Designing a minibinder against a DUF4440 protein

The target is a DUF4440 domain-containing protein from Bacteroidota. Its site combines a helix bearing both hydrophobic and acidic side chains with neighbouring strands and proline-rich loops.

Target sequence: MKLNPTKNYLKMFGGMLLLGFLLSCAQGPTNLTEEISEANNAFIDAFNAHDAKTLASVYTSDGILLPPNYEKLEGTEALEGFWESIFEMGVDHASLETVYAEGHGDSAYEEGKFLLYSADDDVLDQGKYILIWKKVDGTWKIHIDIWNSSMPLPEPTDPEESEEVNSE

Starting binder, 68 residues: DEYREEIIKNISDKQREIFARVYRKLGLEEKAKALEENGGKDMKEALDLLYDMFYPLFIALFKKEEKQ

The predicted pose of the binder on its target:
């Protein structure tokens, strides 16, 4: 009883290489910048109408907000409450700019910039965000939303308390 | 942070009412009540949290009220 192991491992090795190559080619990312930018219109329209219920529906039912300096918020009710709180703070309208988006299948990520405005068009906040998008029943919805301000921290009420005055 | 302390010390009654509504929209009733009772350490803690969570919107709201 003699086996020819060289021929056996060569066939197995060749098949594994071909399968690995095909899997790698199937997983390349797709540029979705225009498509995701258009999907943001639903968010912008609801935001500018102060419609927190519709705004929360732009997210998945298990949607997540990651606000700065607070615990995460998740689920439609919590998200609706958060956006209502933003309008109570005096935010009137927003603009979003999609910098780049890509994904594959029903998942995408977006890098973007935002501005938040008062009713008098004063800029109240500006910053950047990452969104994780999921396509649900043919519609892109936001699953995770993380952002932070690009505005500088406020200066002290007293200028440096004389520490810089004495340095030459 | 001395700037935060100065802003919080000068919060008006109207601004506290707005912040109480903000907390109720977030589902945080006890913090909303702390702002409406207008005093004590619980009010300061509630304002500190809003400052952290909503900066710079917190500052913008404060400055806008001062001008009006």
């Amino acid at each position: 009883m003699k086996l020819n192991p060289t021929k056996n491992y060569l066939k197995m090795f060749g098949g594994m290489l071909l399968l690995g190559f095909l899997l790698s080619c199937a997983q390349g990312p797709t540029n979705l910048t225009e498509e995701i930018s258009e999907a943001n219109n639903a968010f912008i329209d609801a935001f500018n109408a102060h419609d927190a219920k519709t705004l929360a529906s732009v997210y998945t039912s298990d949607g997540i907000l990651l606000p700065p300096n607070y615990e995460k918020l998740e689920g439609t009710e919590a998200l609706e409450g958060f956006w209502e709180s933003i309008f109570e703070m005096g935010v009137d309208h927003a603009s979003l700019e999609t910098v780049y988006a890509e994904g594959h299948g029903d998942s995408a990520y977006e890098e973007g910039k935002f501005l938040l405005y008062s009713a008098d068009d004063d800029v109240l906040d500006q910053g950047k965000y990452i969104l994780i998008w999921k396509k649900v029943d043919g519609t892109w919805k936001i699953h995770i939303d993380i952002w932070n301000s690009s505005m500088p921290l406020p200066e002290p009420t007293d200028p440096e308390e004389s520490e810089e005055v004495n340095s030459e | 942070d001395e700037y935060r302390e100065e802003i919080i010390k000068n919060i008006s009654d109207k601004q506290r009412e707005i912040f109480a509504r903000v907390y109720r929209k977030l589902g945080l009733e006890e913090k909303a009540k702390a702002l409406e009772e207008n005093g004590g350490k619980d009010m300061k803690e509630a304002l500190d949290l809003l400052y952290d969570m909503f900066y710079p919107l917190f500052i913008a709201l404060f400055k806008k009220e001062e001008k009006q």

All structures here, and every verdict on whether a change helps, hurts or preserves binding, are computed rather than measured.

At the start, binder helix 2 lies against the target helix between Phe82 and Met89. Binder helix 4 meets that helix and the loop carrying Asn69 and Tyr70, while helix 5 reaches the target strand at Leu124. Each step modifies the running best, and substitutions carry forward only when they improve on it.

Step 1 is p.Glu2Lys + p.Lys31Ala, and this variant is predicted to associate less readily than the starting design. Neither binder position has a stable target contact before or after. Binder Lys25 stops resting against target Glu88, but the contacts offer no clear explanation.

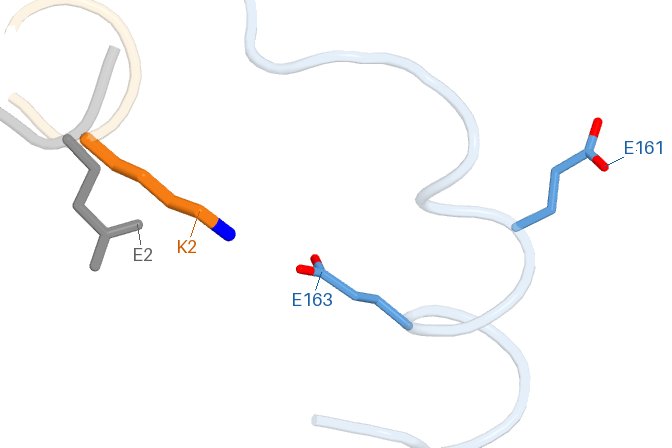
The p.Glu2Lys substitution, with the old side chain in gray, the new one in orange, and target Glu161 and Glu163 in blue. The close-ups each come from a single predicted structure, whose polar contacts are dashed; the discussion ignores those that don't recur across predictions.

In step 2, the binder bearing p.Lys9Asp + p.Gly39Arg outperforms the starting design in the prediction and becomes the running best. Position 9 in helix 1 and position 39 in a loop make no lasting target contact in either form, so the gain is unexplained. The contact between binder Lys25 and target Glu88 disappears here too, making it a poor explanation for step 1.

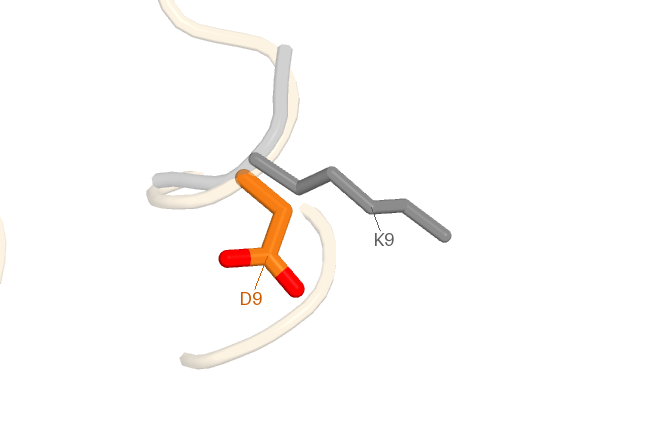
The p.Lys9Asp substitution, with no target residue near enough to draw.

For step 3, p.Asp1Glu + p.Leu61Phe, the computed call is much worse. Binder position 1 stays free of the target, while position 61 in helix 5 sits against target Met89 as either leucine or phenylalanine. Binder Lys25 also regains target Glu88. The larger, rigid ring may fit poorly beside Met89, though its effect is not isolated.

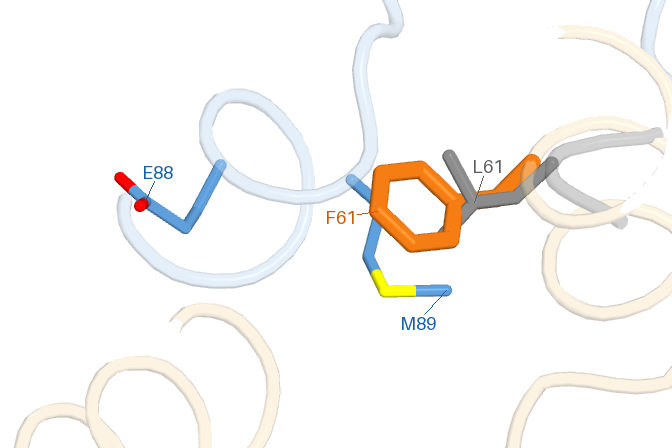
The p.Leu61Phe substitution beside target Glu88 and Met89.

What p.Lys25Thr + p.Met53Leu does to predicted binding in step 4 is reduce it sharply. In the running best, binder Lys25 lies along target Glu84 and Ser85, and binder Met53 in helix 4 meets target Tyr70. The variant cannot be placed reliably, so its contacts are unknown. Both substitutions trade a long, flexible side chain for a shorter, branched one, which may follow this surface less well.

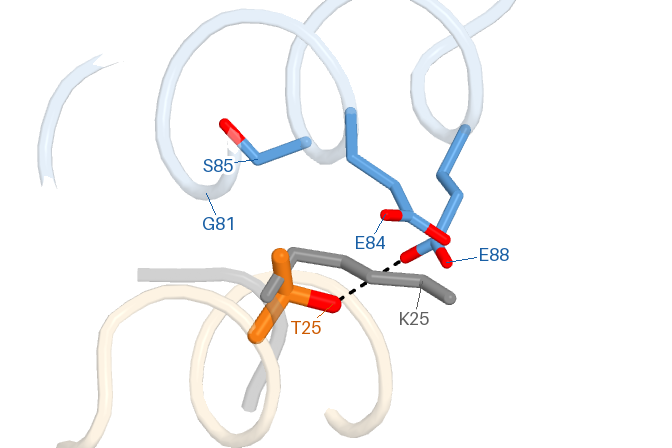
The p.Lys25Thr substitution with target Gly81, Glu84, Ser85 and Glu88.

Step 5 puts p.Tyr3Met + p.Tyr51Ile on the binder, and modelled affinity falls far below the running best. Binder Tyr3 rests on target Pro154 and Pro156, whereas methionine keeps only Pro154. Binder Tyr51 grazes Pro154, and isoleucine loses that touch. Aromatic rings stack well on proline, so removing them plausibly costs more than is recovered by new packing of binder Leu61 on target Leu124 and a salt bridge from binder Lys64 to target Asp122.

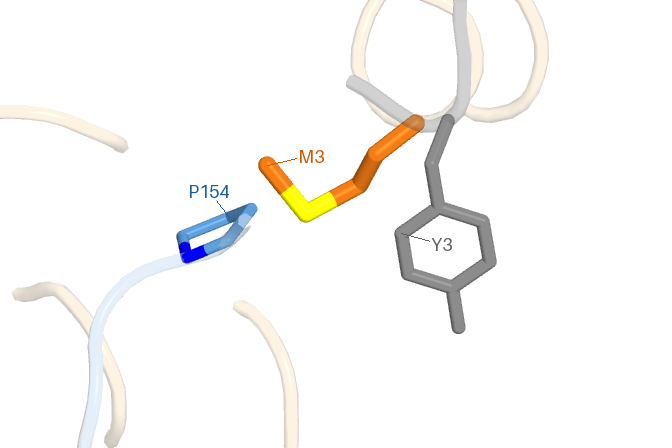
The p.Tyr3Met substitution at target Pro154, with the old binder laid onto the new pose.

Following p.Glu2Lys + p.Ile7Val in step 6, predicted binding is enhanced, and both helix 1 substitutions join the running best. Binder Lys2 now brushes target Glu160, where glutamate had no steady partner, and position 7 stays off the interface. A positive charge could suit the target's acidic tail. However, the same lysine was part of the losing pair in step 1, so its companion substitution or the background evidently matters.

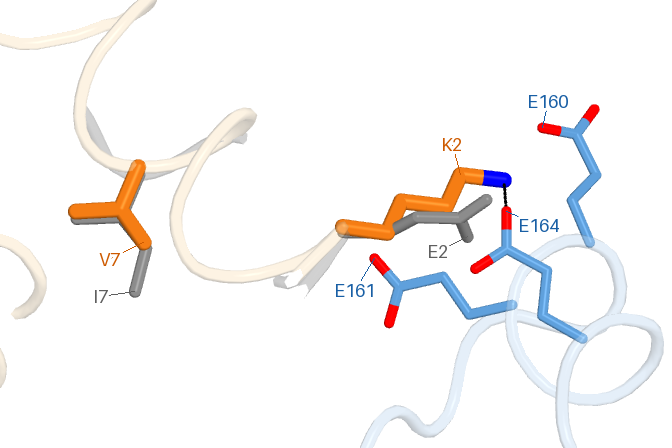
The p.Glu2Lys + p.Ile7Val substitutions with target Glu160, Glu161 and Glu164.

Step 7 gives the p.Ile11Leu + p.Lys31Ala variant, which is expected to associate less readily than the running best. Neither binder position holds a target contact before or after. Ala31, in helix 3, has now appeared in two losing pairs, hinting that the lysine is useful, perhaps for its charge, but it has not been changed alone.

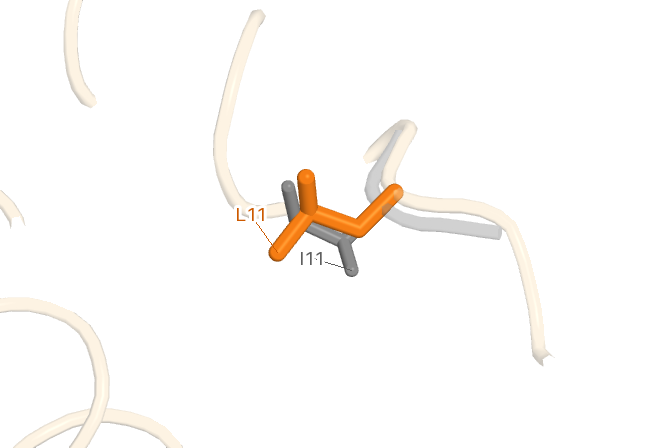
The p.Ile11Leu substitution, with no target residue within drawing range.

In step 8, the binder bearing p.Asp1Ser + p.Leu35Val is predicted to perform about like the running best, which stays in place. The binder's first residue and position 35 in helix 3 lack persistent target contacts in both versions, consistent with their tolerating these changes.

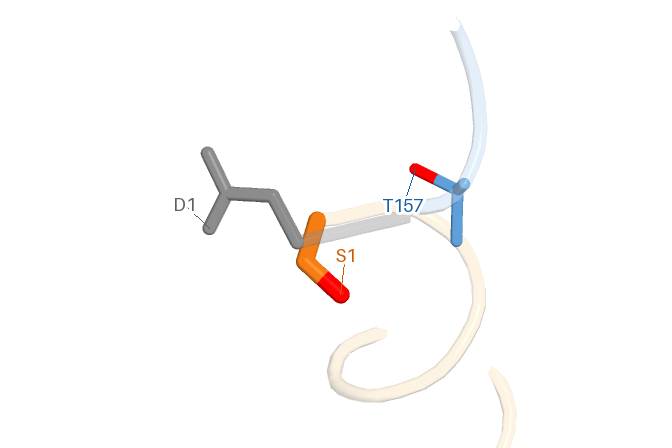
The p.Asp1Ser substitution with target Thr157.

For step 9, p.Phe58Ile + p.Lys67Ala, the computed call is worse. In binder helix 5, Ile58 packs against target Met89, which phenylalanine only skimmed, and position 67 remains out of contact. Binder Asp1 and Pro56 pick up target Pro154 and Ser149 respectively, and binder Lys64 forms a salt bridge with target Asp120. Yet binder Met53 loses target Phe82. Perhaps Phe58 supports the neighbouring hydrophobic side chains; in any case, added contacts need not mean a better design.

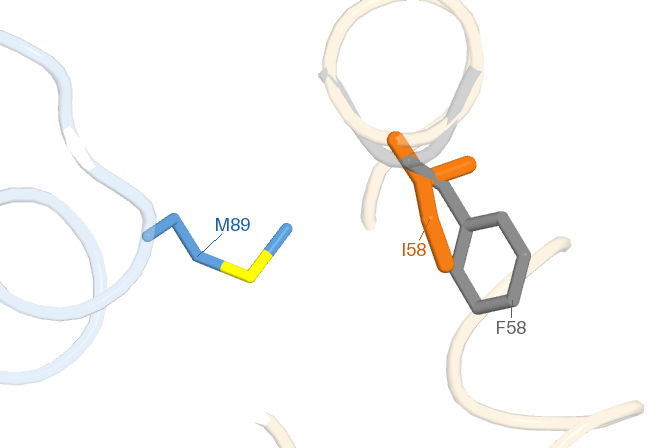
The p.Phe58Ile substitution beside target Met89.

What p.Glu6Thr + p.Leu61Ile does to predicted binding in step 10 is essentially nothing, and neither substitution is kept. Binder Thr6 gains a contact with target Pro159, and Ile61 settles against target Met89, which leucine only grazes in the running best. Taken with step 3, this suggests that position 61 accepts a leucine-sized side chain more easily than an aromatic ring.

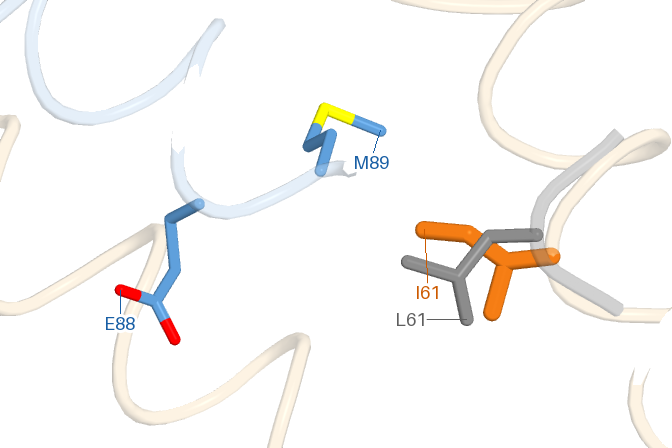
The p.Leu61Ile substitution beside target Glu88 and Met89.

Step 11 puts p.Lys2Glu + p.Phe19Val on the binder, and computed affinity drops steeply. Reverting binder position 2 removes the light touch on target Glu160 and returns a negative charge near the acidic tail. In helix 2, Phe19 lies against target Met89, which the shorter valine does not hold. Aromatic rings pair well with methionine, so either loss could contribute.

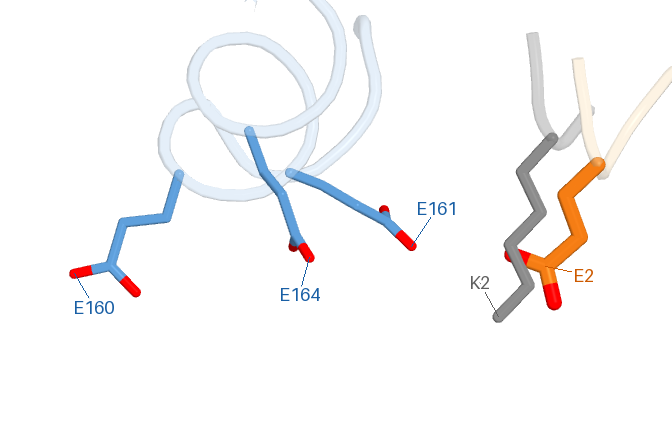
The p.Lys2Glu substitution with target Glu160, Glu161 and Glu164.

Following p.Lys25Asn + p.Leu26Ile in step 12, modelled binding is greatly reduced. Binder Lys25 spans target Glu84, Ser85 and Glu88 in the running best; asparagine instead meets Gly81 and Glu84 and hydrogen bonds to Ser85. Binder Leu26 sits against target Phe82 and Ser85, whereas isoleucine only skims those and Gly81.

The rest of helix 2 changes its contacts too. Binder Ile18 gains target Met89 as Phe19 loses it, and binder Val22 trades target Glu88 for packing and a backbone hydrogen bond with Ser85. The new hydrogen bonds apparently cannot make up for the lost charge and looser hydrophobic fit.

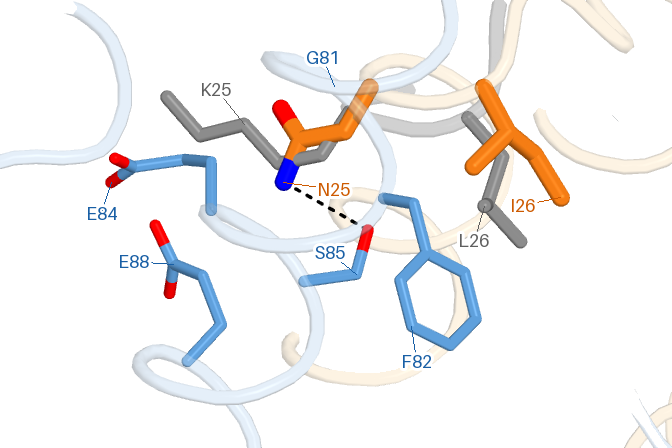
The p.Lys25Asn + p.Leu26Ile substitutions with target Gly81, Phe82, Glu84, Ser85 and Glu88.

Step 13 gives the p.Glu6Lys + p.Lys25Tyr variant, predicted to associate less readily than the running best. Binder position 6 has no stable partner either way. Tyr25 retains target Glu84, Ser85 and Glu88 and adds Gly81, while binder Ile18, Val22 and Pro56 gain target Glu88, Ser85 and Ser149 respectively. Tyrosine, like threonine and asparagine before it, removes a positive charge beside target glutamates, which may matter more than the surface covered.

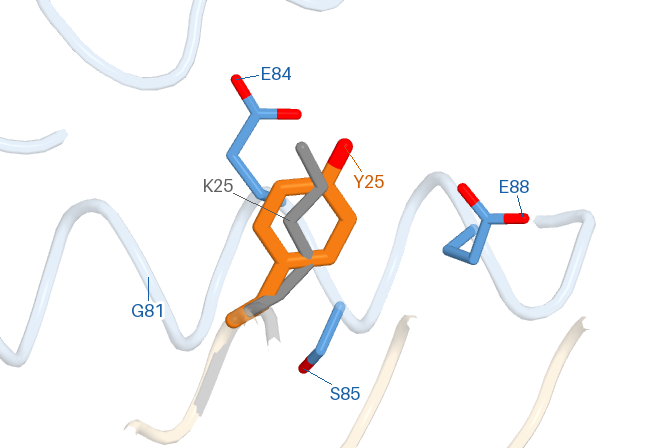
The p.Lys25Tyr substitution with target Gly81, Glu84, Ser85 and Glu88.

In step 14, the binder bearing p.Leu28Ile + p.Ala60Phe underperforms the running best in the prediction. Binder Leu28, in a loop, rests on target Tyr70, which isoleucine hardly reaches. Phe60 keeps alanine's contact with target Leu124 and extends to Asp122. Weaker packing on Tyr70 or a bulky nonpolar ring beside a carboxylate could account for the decline.

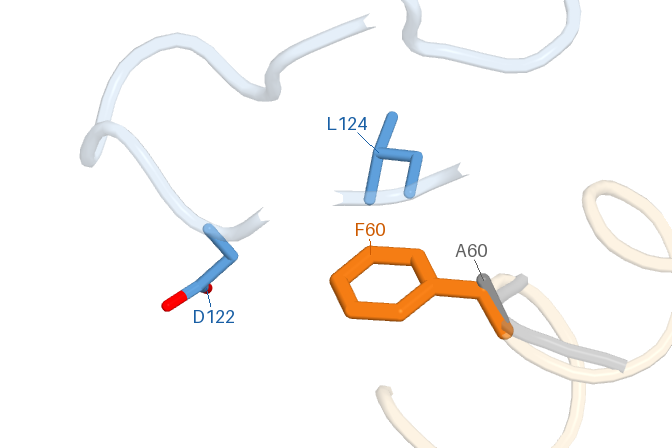
The p.Ala60Phe substitution beside target Asp122 and Leu124.

For step 15, p.Asp52Lys + p.Ala60Glu, the computed call is much worse. Binder position 52 in helix 4 keeps its packing and backbone hydrogen bond with target Asn69, and position 60 still meets target Leu124, so the contacts alone do not explain it. Charge might: one substitution reverses it, and the other places a carboxylate against leucine on an already acidic stretch of the target.

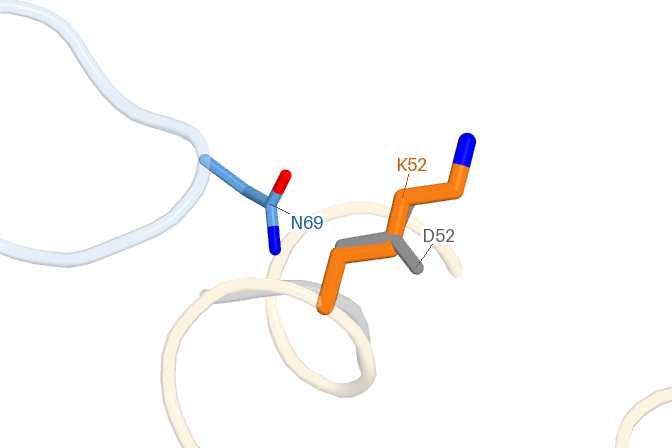
The p.Asp52Lys substitution beside target Asn69.

What p.Phe19Asp + p.Ile59Met does to predicted binding in step 16 is reduce it severely. Beforehand, binder Phe19 covers target Met89, and Ile59 in helix 5 has no regular target contact. The variant has no trustworthy pose from which to read new contacts. As in step 11, losing the ring is a reasonable suspect, and aspartate is a poor partner for methionine, but Met59 cannot be excluded.

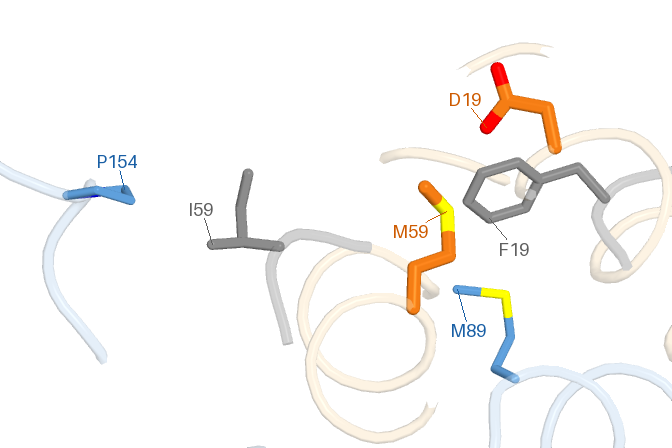
The p.Phe19Asp + p.Ile59Met substitutions with target Met89 and Pro154, the variant laid onto the earlier design's pose.

The overall best is the design from step 6, carrying p.Glu2Lys + p.Ile7Val + p.Lys9Asp + p.Gly39Arg. It is predicted to bind far better than the start, and its interface is modelled with confidence.

Final sequence: DKYREEVIDNISDKQREIFARVYRKLGLEEKAKALEENRGKDMKEALDLLYDMFYPLFIALFKKEEKQ

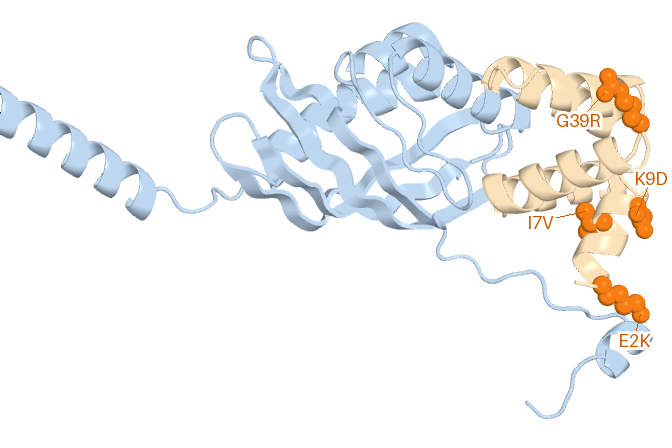
The whole final complex, with the target in pale blue, the binder in pale orange and side chains that differ from the start as orange spheres.

The predictions favor a hydrophobic centre in which binder Phe19, Val22, Phe54 and Leu57 surround target Met89, and binder Leu26, Met53 and Phe54 cover target Phe82. Around it, binder Leu28, Leu49 and Met53 meet target Tyr70, binder Asp52 holds target Asn69, and the aromatic binder residues Tyr3 and Tyr55 rest on target Pro154. A small, neutral side chain appears to suit binder position 60, against target Leu124.

They also favor long, positive side chains facing the target's acids: binder Arg21 forming a salt bridge with Glu88, Lys25 along Glu84 and Glu88, and possibly Lys2 near Glu160. The retained substitutions all lie at the fringe of the interface or outside it, leaving the central residues intact.

Since substitutions came in pairs, advice on single positions remains an inference. With that limit, the predictions argue against removing the rings at binder positions 3, 19 and 58, neutralizing Lys25, swapping leucine for isoleucine at 26 or 28, reversing the charge at 52, adding bulk or negative charge at 60, and placing an aromatic ring at 61.